# Shaping a nanobody against a restriction endonuclease

The target is a bacterial restriction endonuclease, possibly a single domain: MNKTKTALESFKNDYIELLEFIKARYPLFHKSNFFIRDFQFGIQKYLEKKEIYISSLEANSIAKELGIFLEGKDIFQKINNRTWRINRPEFQASTPGDPF

The starting nanobody, numbered sequentially rather than by an antibody scheme: QVQLVESGGGLVQPGGSLRLSCAASGFGFLIHSTNWYRQVPGQGLEWVTSIYPDGIIDYADSVKGRFTVSRDNPKSTVSLQMNSLKPEDTGVYYCMAIDRDDDWRAHWGQGTQVTVSS

Predicted starting complex, target first:
Amino acid sequence: MNKTKTALESFKNDYIELLEFIKARYPLFHKSNFFIRDFQFGIQKYLEKKEIYISSLEANSIAKELGIFLEGKDIFQKINNRTWRINRPEFQASTPGDPF
Amino acid sequence: QVQLVESGGGLVQPGGSLRLSCAASGFGFLIHSTNWYRQVPGQGLEWVTSIYPDGIIDYADSVKGRFTVSRDNPKSTVSLQMNSLKPEDTGVYYCMAIDRDDDWRAHWGQGTQVTVSS
Repeated sequence: MNKTKTALESFKNDYIELLEFIKARYPLFHKSNFFIRDFQFGIQKYLEKKEIYISSLEANSIAKELGIFLEGKDIFQKINNRTWRINRPEFQASTPGDPF
Repeated sequence: QVQLVESGGGLVQPGGSLRLSCAASGFGFLIHSTNWYRQVPGQGLEWVTSIYPDGIIDYADSVKGRFTVSRDNPKSTVSLQMNSLKPEDTGVYYCMAIDRDDDWRAHWGQGTQVTVSS
């Protein structure tokens, strides 16, 4: 049984839970930049909270495939090979200083 | 307990330079990433640059070629050298680091003001 495939399919069915988990810890807001390395990190951390332990290579694989999936939903807008812009107006700013 | 302290902000003329520093205590800069963001009051945060433990660095297109980030891991310090400054670089600059030991949460400094004006 492949934990990586199972996790990826689960995220495709409910990526909102993952994105909210990341938003609670990261400056993930509408029109913010978001690195693939931070995305893979959030994925790995999310799975650790559910007692699922994957390697950094496996987390990178999930991040790449899920990133392309979210590009297809226009939630991630590719800037370059390492970075997306977040397109999700529901994500309110929770930054130091001012909201969006 | 984790603390980040930015310094080095100020007023400069267009074309000038500034060097910002971010000093960390309570954890090392050997965590996942250390980042610089900037903000004009009443507007959102704009990502500027990130540096990772393995030495990989990325820059926003608006600063690439003008800004250089560097890290001194023994001193737990990240610096941002800002050259060829423009009025649109004006803002409060924050460093942000992810603390591996605190549930991988983002920690923010207090900010340092950079003003580029004639």

All structures here, and all verdicts on whether binding rises, falls or holds, are computed rather than measured.

## The CDR2 and CDR3 loops

The first mutant is Y52R+R105H, in CDR2 and CDR3. The starting design, our baseline, has no reliable pose, so the old residues have no known partners. According to the prediction, the pair makes the binder worse at holding the target. Its placement stays uncertain, leaving no contacts to explain why.

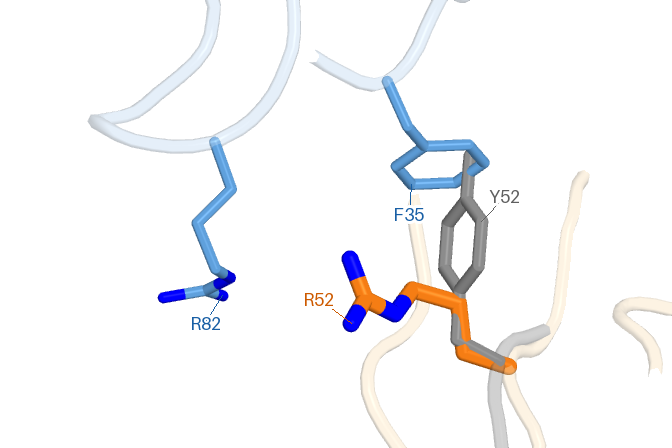
Y52R near target Phe35 and Arg82, with the old binder overlaid on the new pose, old side chain gray, new orange and target residues blue. Each close-up shows one of several predicted models, with close polar atoms joined by dashes; the text counts only contacts that most of the models share.

D54P+D103G+R105N removes three charged residues from the same loops, again without known partners. Per the model, it probably impairs recognition of the target. No dependable pose emerges to suggest a cause.

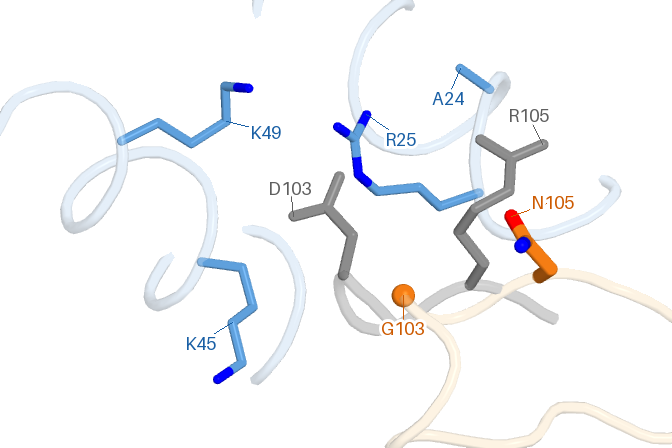
D103G and R105N near target Arg25, Lys45 and Lys49.

D58Y+D103Y+W104F replaces two aspartates and a tryptophan in these still unplaced loops. Predicted affinity after the change: improved, making this the baseline. Binder Tyr58 rests against target Phe35 and Arg82. Binder Tyr103 lies on target Lys49, and its backbone hydrogen-bonds to Arg25. Binder Phe104 nestles among the target's helical Ile22, Asp38, Phe41, Gly42 and Lys45 and loop residue Tyr26. Aromatic rings plausibly suit these rings and long side-chain stems, although the three substitutions share the credit.

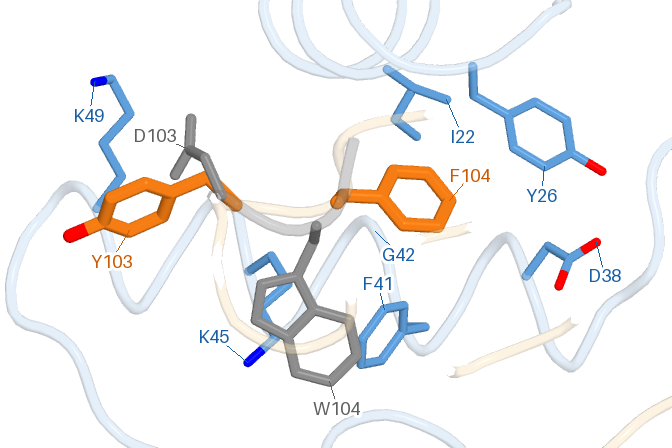
W104F and D103Y with target Ile22, Tyr26, Phe41, Lys45 and Lys49.

D54K+Y58R+Y103W alters both new tyrosines, which touch target Phe35, Arg82, Arg25 and Lys49, and binder Asp54, which forms a salt bridge with target Arg37. The prediction has it holding the target far worse. The pose becomes unreliable, perhaps because two positive charges are introduced where target arginines lie.

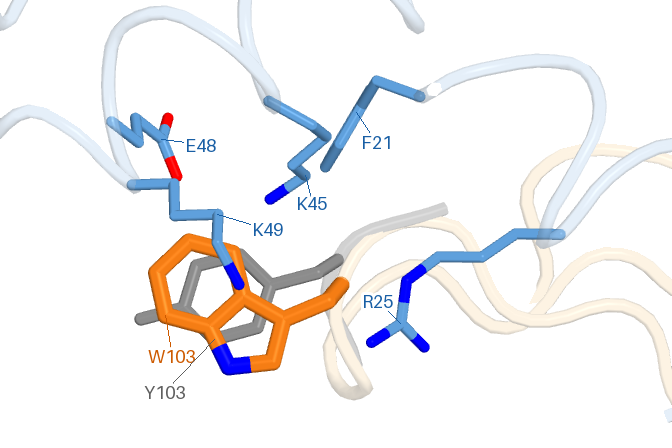
Y103W near target Arg25, Glu48 and Lys49.

D54E+I98G+F104L changes that salt-bridging aspartate and two CDR3 residues, Ile98 and Phe104, which both touch target Tyr26 and Phe41. Per the model, recognition probably suffers. No trustworthy pose remains; removing nonpolar surface from this aromatic patch is one possible cause.

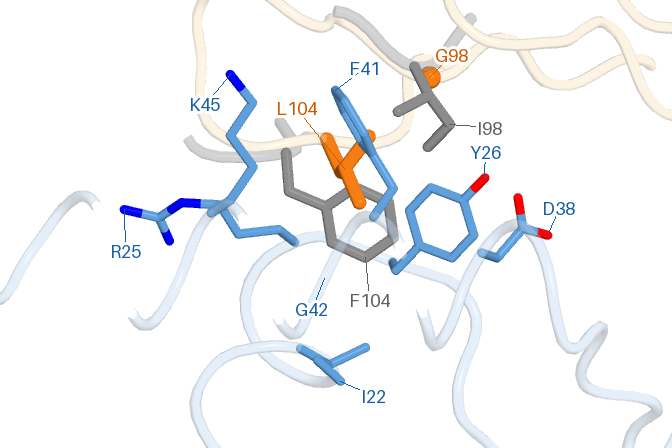
F104L and I98G with target Ile22, Tyr26 and Phe41.

## Around the target's Tyr26 and Phe41

I56V+I98L trims CDR2's Ile56, which only grazes target Arg37, and reshapes binder Ile98, against target Tyr26 and Phe41. Expected affinity: improved, and both substitutions enter the baseline. The new residues keep the same partners, while binder Phe104 loses touch with target Asp38. Leucine's branching may fit better, but the contacts do not explain the gain.

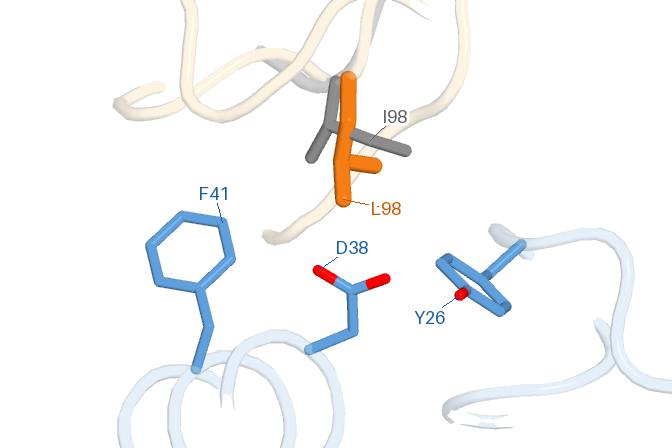
I98L with target Tyr26, Asp38 and Phe41.

R100V+F104I+A106M lies wholly in CDR3. Binder Arg100 leans on target Phe41 and hydrogen-bonds through its backbone to Lys45, Phe104 fills the patch around target Tyr26, and Ala106 makes a backbone-to-backbone hydrogen bond with target Arg25. According to the prediction, this mutant holds the target far worse. It cannot be placed reliably, possibly because isoleucine lacks the ring's flat face or methionine crowds the backbone pairing.

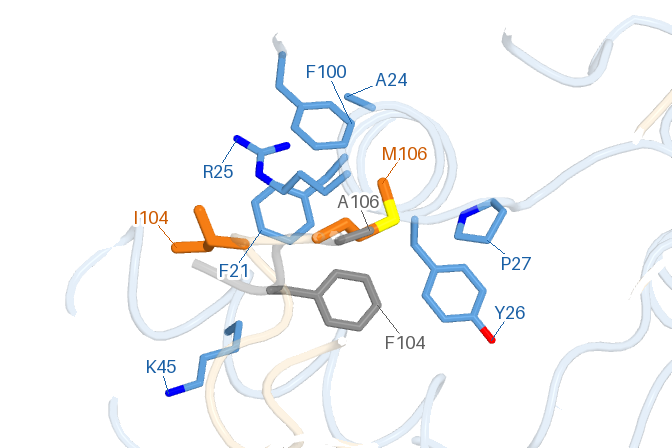
F104I and A106M, overlaid on the earlier pose, with target Arg25, Tyr26 and Lys45.

Y52S+R100K+A106V revisits binder Arg100 and Ala106, beside target Phe41 and Arg25 respectively. It also replaces binder Tyr52, which lies against target Arg37 and hydrogen-bonds to Asp38. Per the model, recognition is probably much impaired, with no clear pose. Serine may be too short to do tyrosine's jobs, and valine too bulky for position 106.

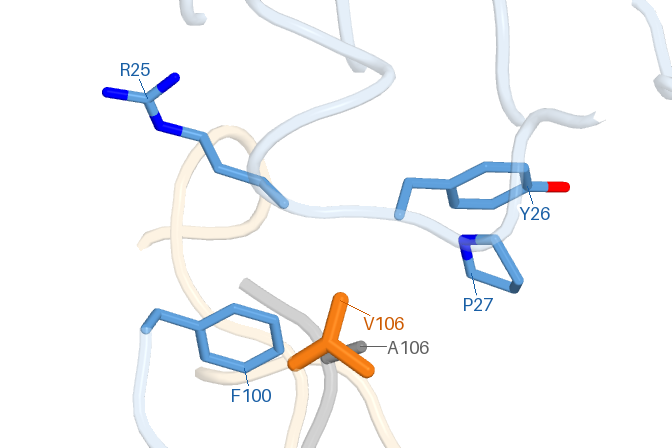
A106V, overlaid on the earlier pose, with target Arg25, Tyr26 and Pro27.

L98F+F104L swaps binder Leu98 and Phe104, both in contact with target Tyr26 and Phe41. Computed affinity: sharply reduced, and the pose is no longer dependable. Composition is unchanged, so the position of the ring appears to matter more than overall hydrophobicity.

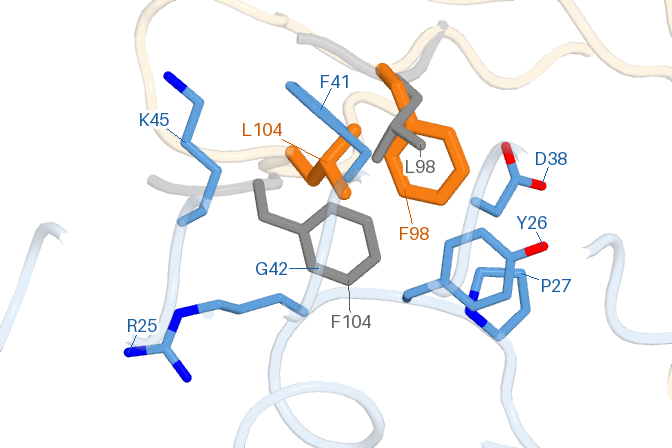
F104L and L98F, overlaid on the earlier pose, with target Tyr26 and Phe41.

## Around the target's Arg37 and Asp38

Y52M+D54L replaces two CDR2 residues: Tyr52, which hydrogen-bonds to target Asp38, and Asp54, which pairs with target Arg37. The binder is predicted to become far worse at holding the target, and its placement is uncertain. Neither new side chain can reproduce those polar bonds, a likely explanation.

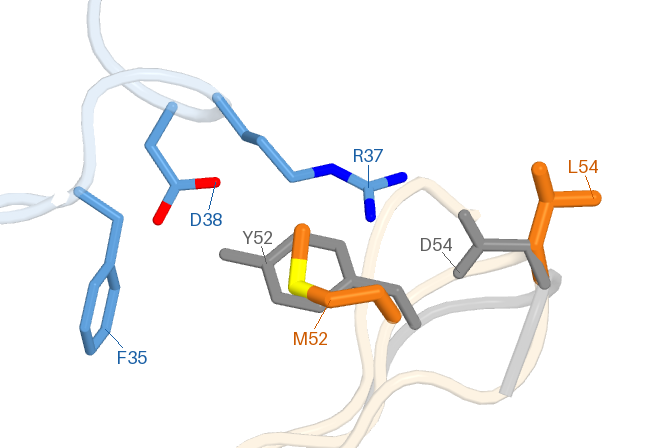
Y52M and D54L, overlaid on the earlier pose, with target Phe35, Arg37 and Asp38.

H32R+Y58E changes CDR1's His32, which hydrogen-bonds to target Asp38 and touches Phe41, and binder Tyr58, on target Phe35 and Arg82. Per the model, it probably impairs recognition severely. Yet binder Arg32 forms a salt bridge with target Asp38, and binder Glu58 another with target Arg82. These may not repay the lost tyrosine ring or the cost of shedding water. CDR3's contacts also shift, with Phe104 leaving target Lys45.

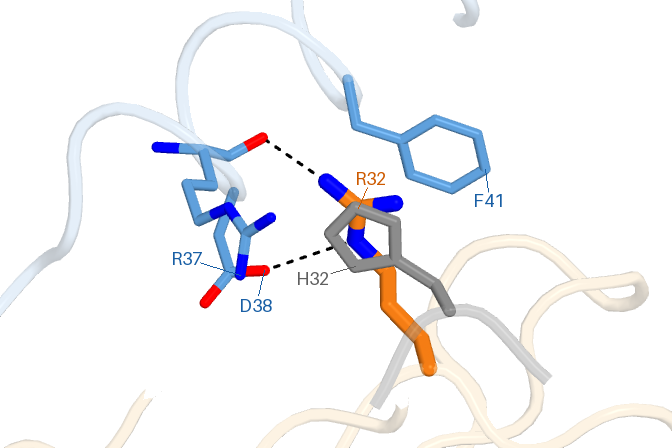
H32R with target Arg37, Asp38 and Phe41.

H32L+R100L replaces two binder residues that touch target Phe41; His32 also bonds to target Asp38, and Arg100's backbone to target Lys45. Modelled affinity: improved, giving a new baseline. Both leucines rest on target Phe41, with Leu32 also reaching Asp38 and Leu100 reaching Lys45. Binder Tyr103 gains target Glu48 and Phe104 regains Asp38, though binder Arg105 now sits near the like-charged target Arg25. Nonpolar cover for Phe41 seems to outweigh the lost hydrogen bonds.

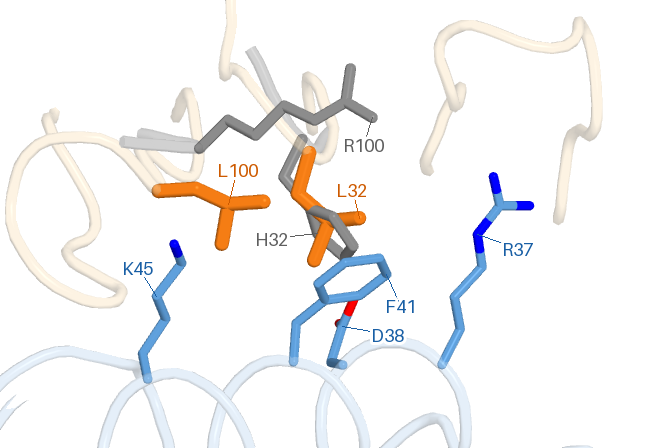
H32L and R100L with target Asp38, Phe41 and Lys45.

## The rim and the CDR3 tip

L30G+I57T alters CDR1 and CDR2 residues with no consistent target contact. According to the prediction, it makes the binder far worse at holding the target. Neither new residue makes steady contact, but binder Leu100 and Tyr103 lose target Lys45 and Glu48, while framework Trp47 meets target Asn33. An indirect effect on loop shape is possible.

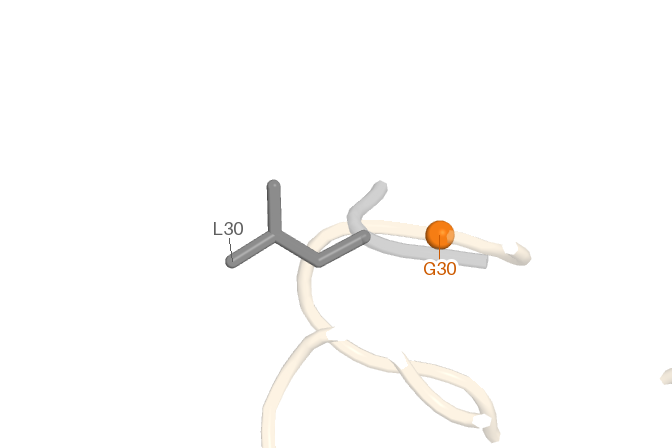
L30G, with the old binder overlaid on the new pose and no target residue near enough to draw.

Y58D+L100R restores two starting residues, replacing binder Tyr58, on target Phe35 and Arg82, and Leu100, on target Phe41 and Lys45. Per the model, recognition probably falls steeply. Binder Asp58 pairs with target Arg82 but leaves Phe35, Arg100 only brushes target Phe41, and Tyr103 loses target Glu48 and Lys49. Again, a salt bridge seems a poor trade for packing.

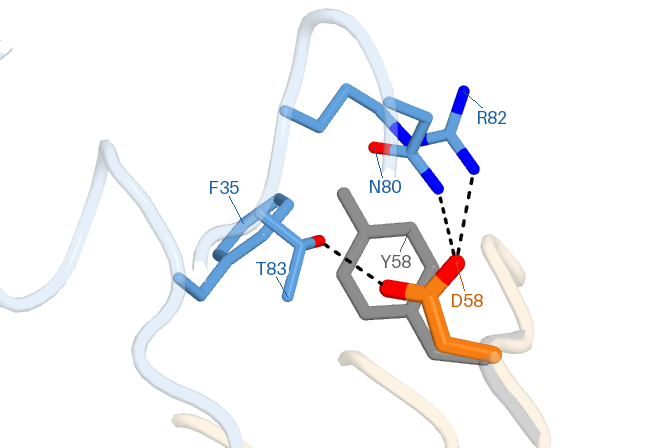
Y58D near target Phe35 and Arg82, with the old binder overlaid on the new pose.

L100M+Y103F+F104L alters three CDR3 residues that together cover target Tyr26, Phe41, Lys45, Glu48 and Lys49. Predicted affinity: greatly reduced. Binder Met100 keeps only target Phe41, Phe103 shifts to target Phe21, and Leu104 retains just target Tyr26 and Phe41. Despite a new salt bridge from binder Asp102 to target Arg25, the loop apparently covers the helices less well.

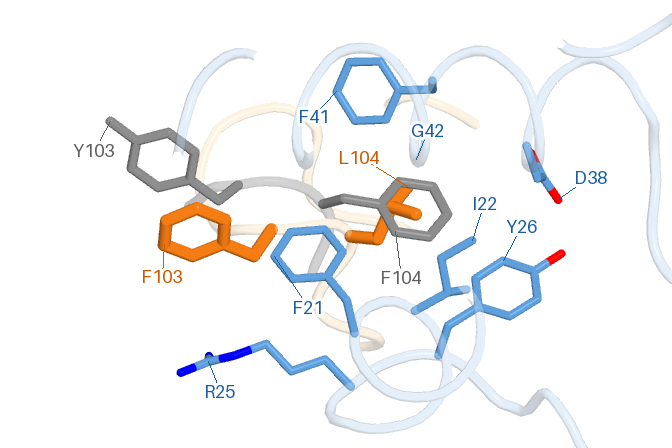
F104L and Y103F with target Phe21, Tyr26 and Phe41.

Y103D+F104W reverts binder Tyr103, which touches target Arg25, Glu48 and Lys49, and Phe104, in the patch around target Phe41. The model expects a far weaker hold on the target. Binder Asp103 forms salt bridges with target Arg25, Lys45 and Lys49, and Trp104 keeps most of the patch, but Leu100 loses target Lys45. Exposed ion pairs may be worth little here, or the larger ring may displace its neighbours.

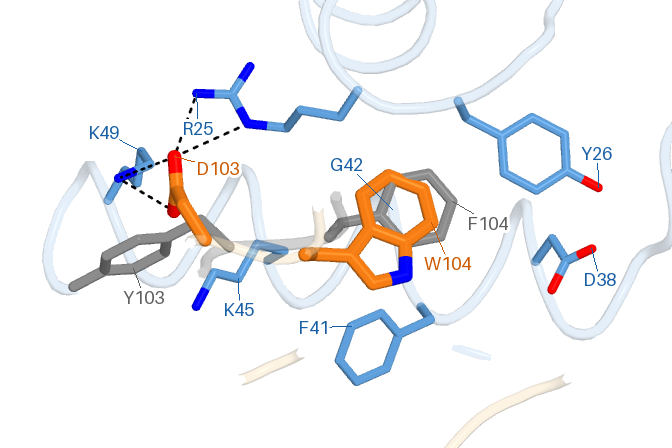
F104W and Y103D with target Arg25, Phe41, Lys45 and Lys49.

L30G+P53S+D101S changes one residue in each CDR, none steadily touching the target. Per the model, it probably enhances recognition, and it becomes the baseline. The new residues also lack steady contacts. Binder Leu98 gains target Asp38 and Phe104 gains target Arg25, while Tyr103 loses its backbone hydrogen bond, so the loops may settle differently. Because L30G appears here too, suspicion for the earlier loss falls on I57T, without proof.

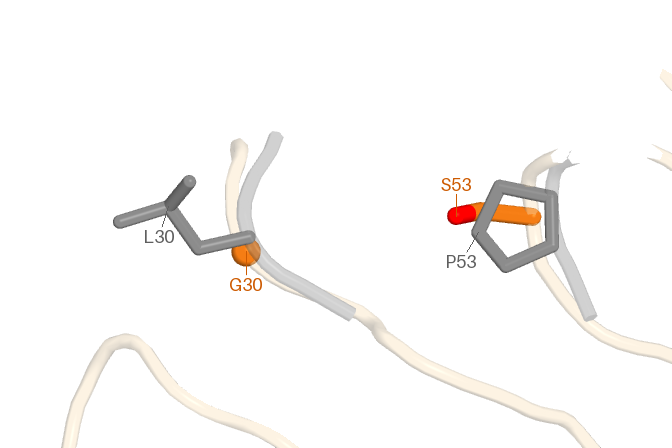
P53S and L30G, with no target residue near enough to draw.

L32S+Y103N+R105V replaces binder Leu32, on target Phe41, Tyr103, on target Glu48 and Lys49, and Arg105, near target Arg25. Expected affinity: reduced. Binder Ser32 still touches target Phe41, but Asn103 only skims target Arg25 and Lys49, and Val105 scarcely reaches Arg25. Lost packing may outweigh any relief from charge repulsion.

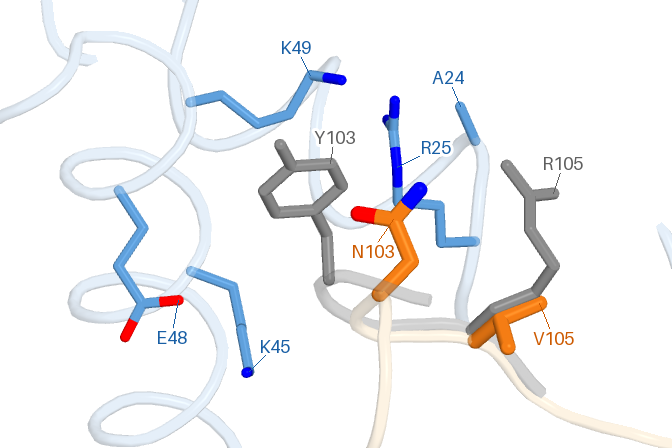
Y103N and R105V with target Arg25, Glu48 and Lys49.

## The whole interface

The best design carries L30G+H32L+P53S+I56V+D58Y+I98L+R100L+D101S+D103Y+W104F, has a confidently modelled interface, and is predicted to bind far better than the start.

Its sequence is: QVQLVESGGGLVQPGGSLRLSCAASGFGFGILSTNWYRQVPGQGLEWVTSIYSDGVIYYADSVKGRFTVSRDNPKSTVSLQMNSLKPEDTGVYYCMALDLSDYFRAHWGQGTQVTVSS

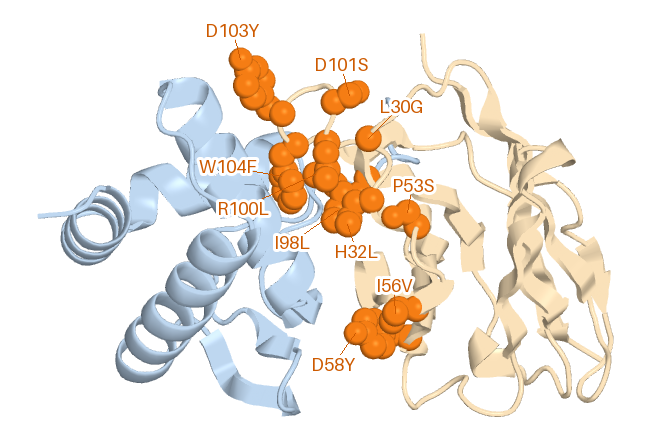
The final complex, target pale blue and binder pale orange, with side chains that differ from the start as orange spheres.

The predictions favor nonpolar cover for the target's Tyr26 and Phe41 patch: phenylalanine at binder position 104, flanked by leucines at 32, 98 and 100. They also favor tyrosine at 58, against target Phe35 and Arg82, and at 103, along target Glu48 and Lys49. Binder Tyr52 and Asp54 supply polar partners for target Asp38 and Arg37, and small Ala106 pairs its backbone with target Arg25. The framework contributes too, with Tyr37 and Trp108 on target Pro27, Leu45 on Phe29 and Trp47 on Phe35.

The predictions disfavor trading those tyrosines for acidic residues, even when salt bridges form, along with replacing Phe104, enlarging Ala106 or removing the polar groups at 52 and 54. Since every substitution was tested alongside others, these preferences remain inferences from combinations.